Client: The target is a DUF5872 domain-containing protein from bacteria: MPSKKSFKRSKRSSKGKKSRGLKKTQGRLKLSKITRSPIKGKKLRAHFSDGTHTDFGAAGMSDYTKHKDSDRMKRYLSRHRKRENWKSPKTPGALSRWVLWNKPSLRDSIRDYKKRFNL

The starting nanobody is: ELQLVESGGGLVQAGGSLTVSCAASGFTFSIYEMGWSRQAPGKERELVAAIFHGGGGNYADTVKGRFTISRDNAKNTLYLQMNSLKPEDTAMYYCAAGAENYDADGDPIFDYWGQGTQVTVSG

Consultant: All structures and binding effects here come from predicted complexes, not from measurements.

Client: Numbering sequentially along each chain, what does the binder mutation E100Y do?

Consultant: E100, in CDR3, forms a backbone-to-backbone hydrogen bond with target R36. The mutation is predicted to be tolerated, and the start remains the template, the best design so far. The pose shifts, but tyrosine keeps the bond and rests against target R36 and L44. A main-chain bond can probably accommodate different side chains.

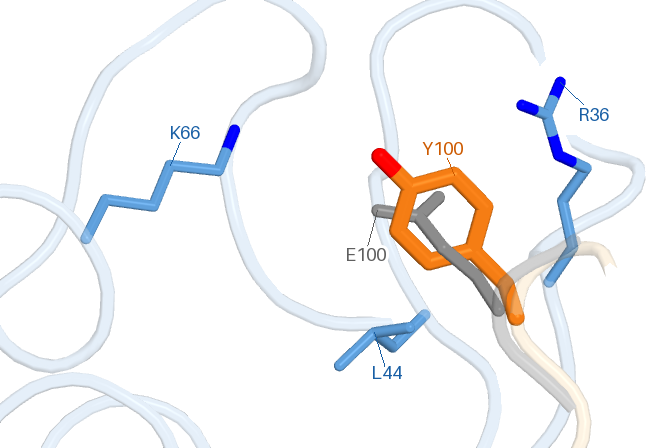
E100Y near target R36, L44 and K66, with the old side chain gray, the new one orange and target residues blue. Only one of the repeated predictions is pictured each time, with dashes for its possible hydrogen bonds; the text goes by what most predictions agree on, which may be fewer bonds.

Client: What about G106E?

Consultant: G106, in CDR3, only grazes target R107 and I110. The modelled interaction gets much weaker, and no reliable pose emerges. Despite the positive charge nearby, the loop may need glycine's small size or backbone freedom.

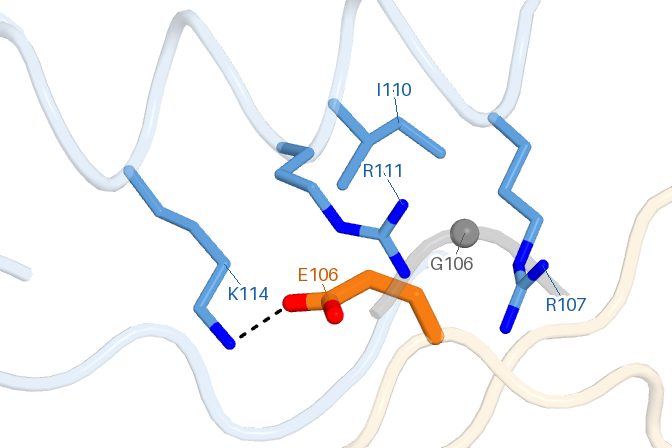
G106E beside target R107, I110, R111 and K114.

Client: How does Y102F fare?

Consultant: Y102, in CDR3, pairs its backbone with target I34 and lies against I34 and L106. The mutation is predicted to be damaging, leaving the pose uncertain. That suggests the hydroxyl matters, although the contacts do not show why.

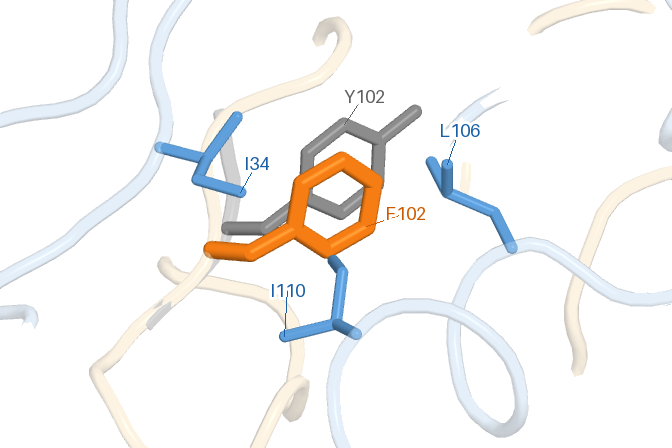
Y102F with target I34, L106 and I110.

Client: And Y102D+F110L?

Consultant: This replaces the same tyrosine along with CDR3's F110, which has no consistent target contact. The pair is predicted to be severely damaging, with no dependable pose. A charge beside hydrophobic target residues is a plausible cause, but the two effects cannot be separated.

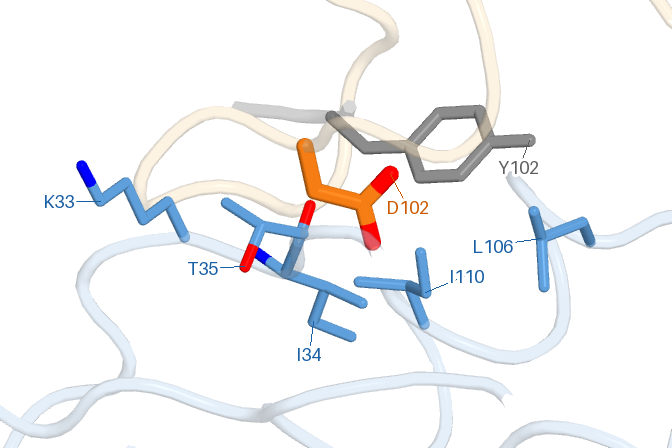
Y102D, overlaid on the earlier pose, with target K33, I34, T35, L106 and I110.

Client: What happens with D105N+D111S?

Consultant: In CDR3, D105 forms a salt bridge with target K114, while D111 has no steady partner. The modelled interaction is about unchanged, so the template stays. N105 loses the bridge but makes a backbone hydrogen bond to target R111, which may compensate.

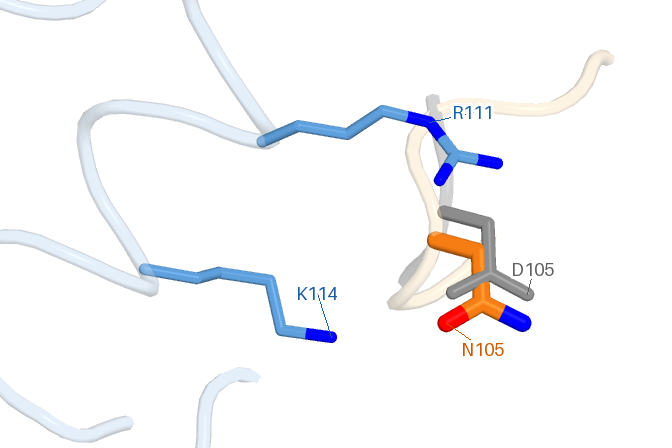
D105N near target R111 and K114.

Client: What does A104M do?

Consultant: A104, in CDR3, sits against target S32, and its backbone hydrogen-bonds to target K114. Methionine makes the modelled interaction far weaker. The binder cannot be placed with confidence, perhaps because a long side chain does not fit here.

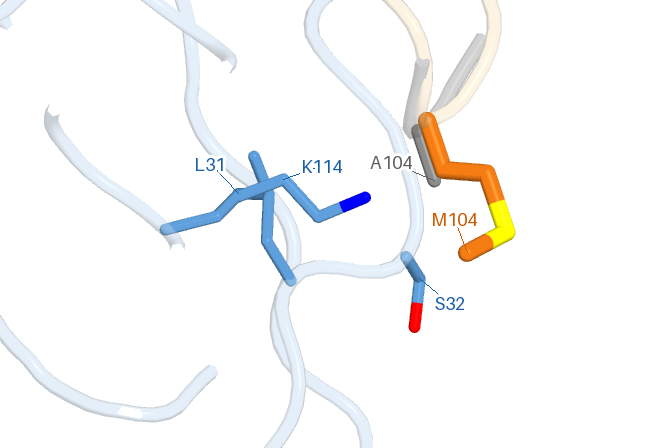
A104M beside target L31, S32 and K114.

Client: And E100A+Y102H?

Consultant: These residues pair with the backbone of target R36 and I34, respectively. Changing both is predicted to be damaging, and the pose is unresolved. Losing tyrosine may be responsible, given the Y102F result, but this round does not isolate it.

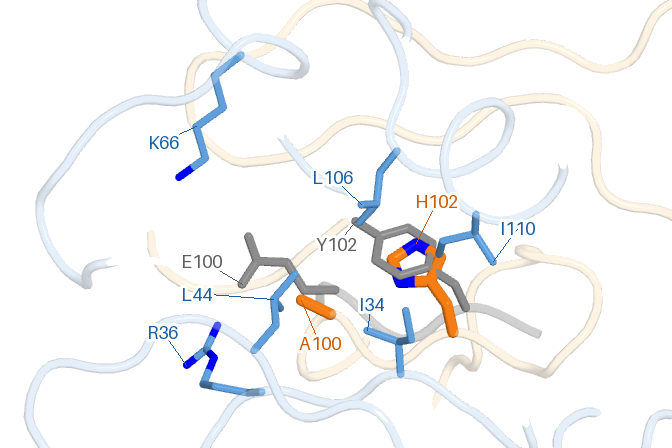
E100A+Y102H with target I34, R36, L44, K66, L106 and I110.

Client: How about G54D+N58E, in CDR2?

Consultant: G54 brushes target K68, and N58 leans on target R107. The modelled interaction gets weaker, with no trustworthy pose to show which mutation is at fault. Adding acids near basic residues is apparently not enough.

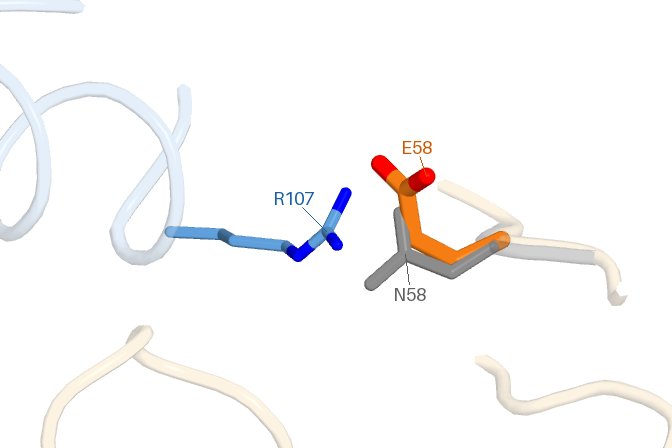
N58E, overlaid on the earlier pose, with target R107.

Client: What comes of A99R?

Consultant: A99, in CDR3, makes only faint contact with target R36. The mutation is predicted to be advantageous and enters the template. R99 packs against R36 despite their like charges. Binder E100 also gains packing on R36, while binder D107 gains packing on target R107 and a salt bridge with R111. These additions probably outweigh the repulsion.

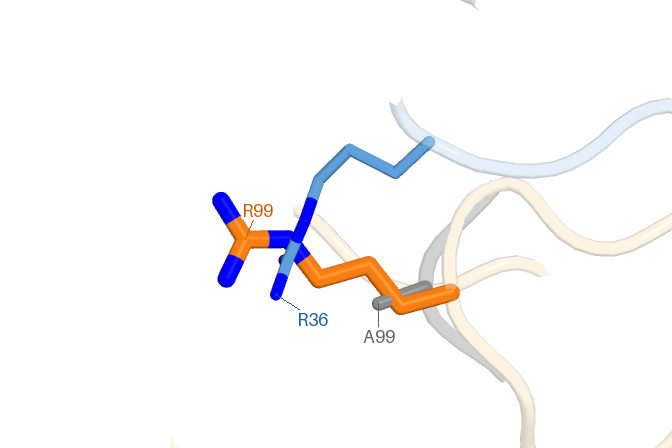
A99R next to target R36.

Client: What about F52W+Y102V?

Consultant: In this template, CDR2's F52 rests on target L106, and Y102 on target I34, L106 and I110. The pair is predicted to be damaging. W52 has no stable contact, and V102 holds only I34. Binder R99 and N101 gain hydrogen bonds to target R36, but E100 loses its own. Reduced hydrophobic packing is a likely cost.

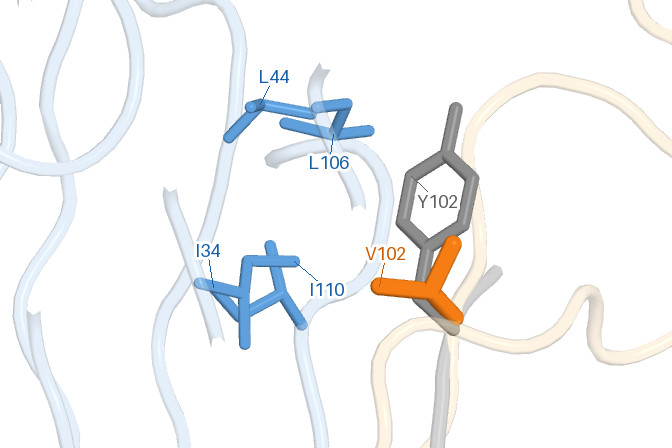
Y102V with target I34, L44, L106 and I110.

Client: And Y102V alone?

Consultant: The tyrosine leaves that same hydrophobic patch, with binder F52 retained. The modelled interaction again gets weaker. Valine keeps the backbone bond and packing with target I34, but the pose shifts, F52 loses target L106, and binder E100 trades target R36 for a salt bridge with K66. Taken with Y102F, this suggests the site favors the whole tyrosine.

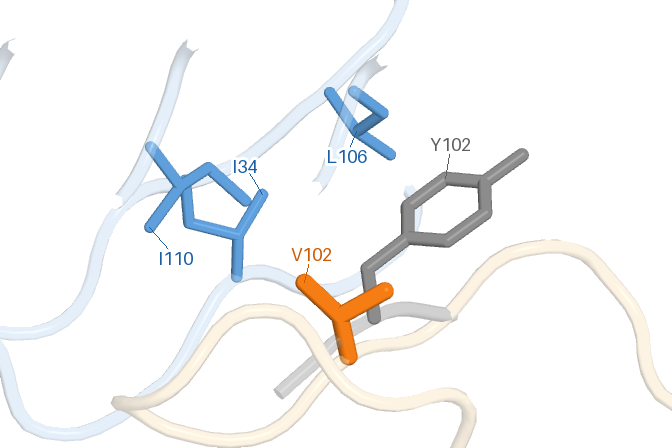
Y102V near target I34, L106 and I110, with the old binder overlaid on the new pose.

Client: What does H53S do?

Consultant: H53, in CDR2, lightly touches target K66 in the template. With serine the modelled interaction gets stronger, so the mutation is carried forward. S53 also only skims K66, and binder D107 loses its bridge to target R111, so the contacts do not explain the gain.

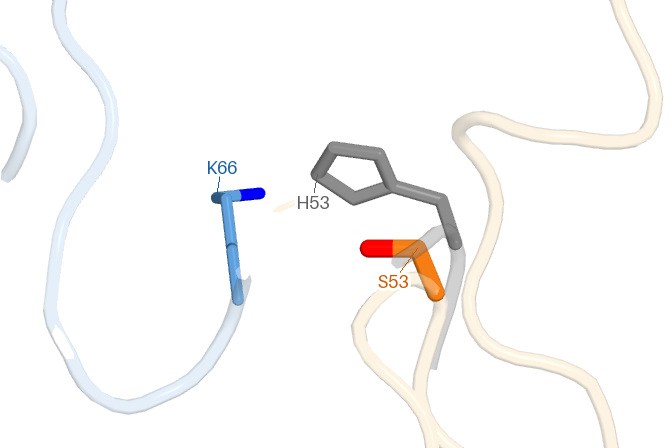
H53S beside target K66.

Client: How does G56S fare?

Consultant: G56, also in CDR2, has no lasting contact with the target. Serine is predicted to be advantageous and joins the template. It hydrogen-bonds to the backbone of target P104 and packs against S105. Binder S53 also gains a hydrogen bond to target K66, and R99 gains packing on target R36. The small hydroxyl side chain plausibly anchors CDR2 to the target loop.

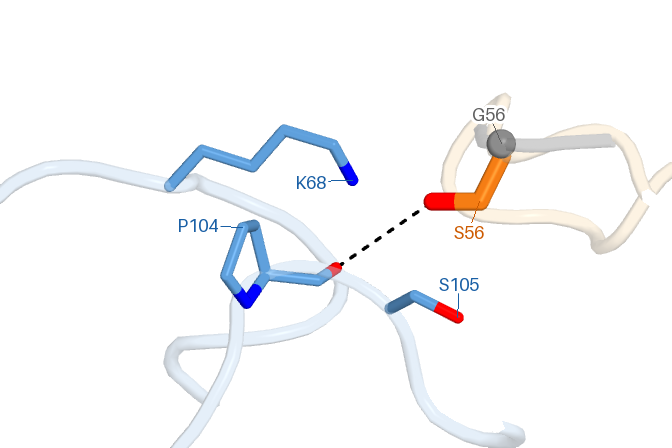
G56S near target K68, P104 and S105, with the old binder overlaid on the new pose.

Client: And F52Y+G57T?

Consultant: F52 now lies against target L106 and R107, while CDR2's G57 has no regular partner. The modelled interaction gets stronger, and this becomes the template. Y52 keeps the same partners, T57 acquires none, and binder D105 loses a backbone hydrogen bond to target R111. The contacts offer no clear reason, and neither mutation can be credited alone.

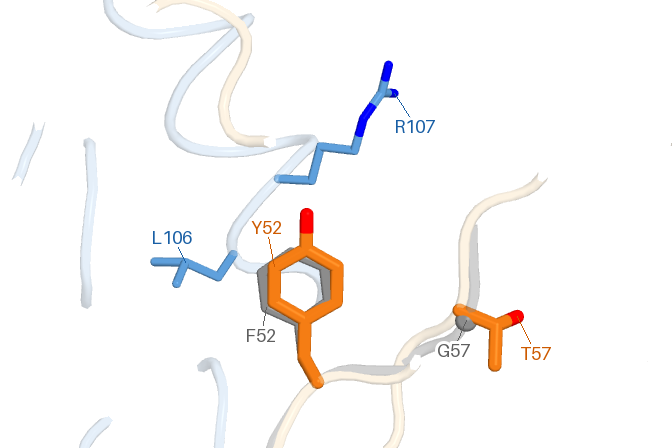
F52Y+G57T with target L106 and R107.

Client: What about N101S?

Consultant: N101, in CDR3, grazes target I34 and T35. Serine is predicted to be tolerated, leaving the template as it is. It brushes those residues and target R36. Binder D105 regains its bond to target R111, while A104 loses packing on target S32. The side chain at 101 probably contributes little.

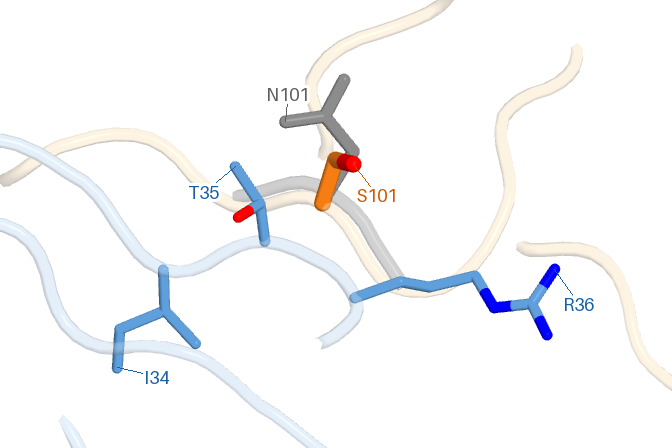
N101S beside target I34, T35 and R36.

Client: What happens with S56T?

Consultant: S56 bonds to the backbone of target P104 and rests on S105. The modelled interaction stays about level, and the template keeps serine. Threonine retains the packing without the hydrogen bond, so that bond may be less important than simply filling this spot.

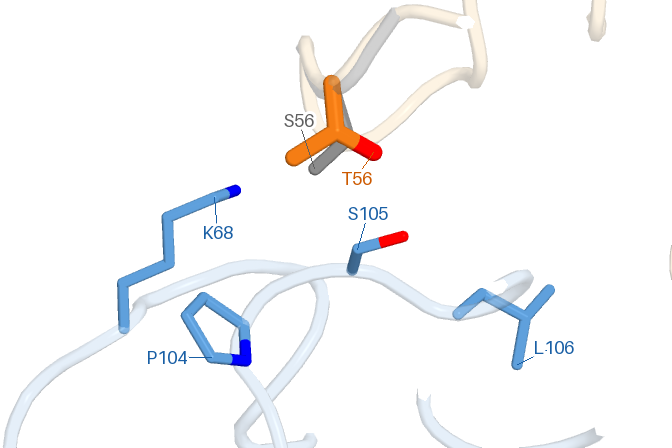
S56T with target K68, P104, S105 and L106.

Client: And D103E?

Consultant: D103, in CDR3, has only glancing contact with target S32 and K33. The mutation is predicted to be tolerated but is not carried forward. Glutamate touches them just as lightly. Binder D105 gains a backbone bond to target R111 as A104 loses its bond to target K114, perhaps an even trade.

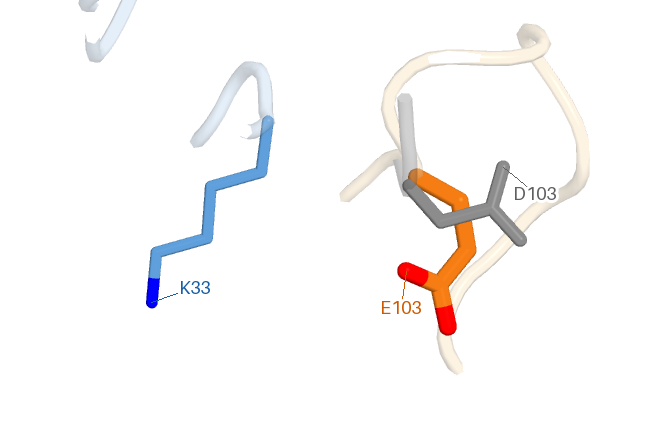
D103E near target K33.

Client: Which design ranks highest overall?

Consultant: The one carrying F52Y+H53S+G56S+G57T+A99R, whose modelled interaction is far stronger than the start's and whose interface is confidently predicted: ELQLVESGGGLVQAGGSLTVSCAASGFTFSIYEMGWSRQAPGKERELVAAIYSGGSTNYADTVKGRFTISRDNAKNTLYLQMNSLKPEDTAMYYCAAGRENYDADGDPIFDYWGQGTQVTVSG

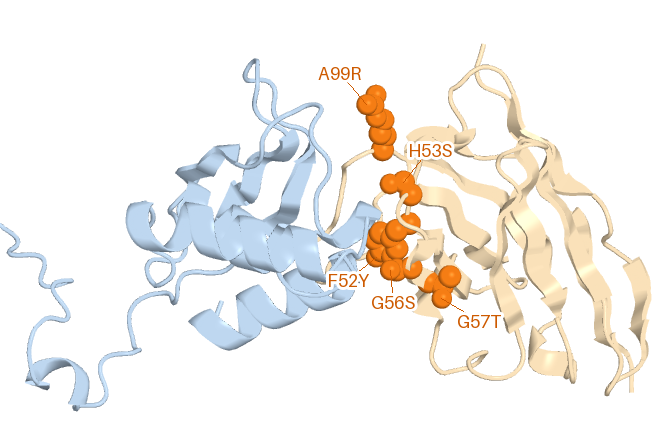
The whole final complex, with the target pale blue, the binder pale orange and side chains that differ from the start as orange spheres.

Client: What does this target want from a binder?

Consultant: The predictions favor a CDR3 whose backbone pairs with the target's strand, with E100, Y102 and A104 meeting target R36, I34 and S32. They prefer tyrosine at 102, covering target I34, L106 and I110, and arginine at 99, against target R36. Binder D105 and D107 form salt bridges with target K114 and R107, though the first appears replaceable.

In CDR2, they favor an aromatic ring such as tyrosine's at 52, on target L106 and R107, and small polar residues at 53 and 56, facing target K66 and the P104 and S105 loop. Binder G54 and N58 add hydrogen bonds to target K68 and R107.

They disfavor replacing binder Y102, putting methionine at 104 or glutamate at 106, and adding acids at 54 and 58 together. On this basic surface, fit seems to count for more than extra negative charge.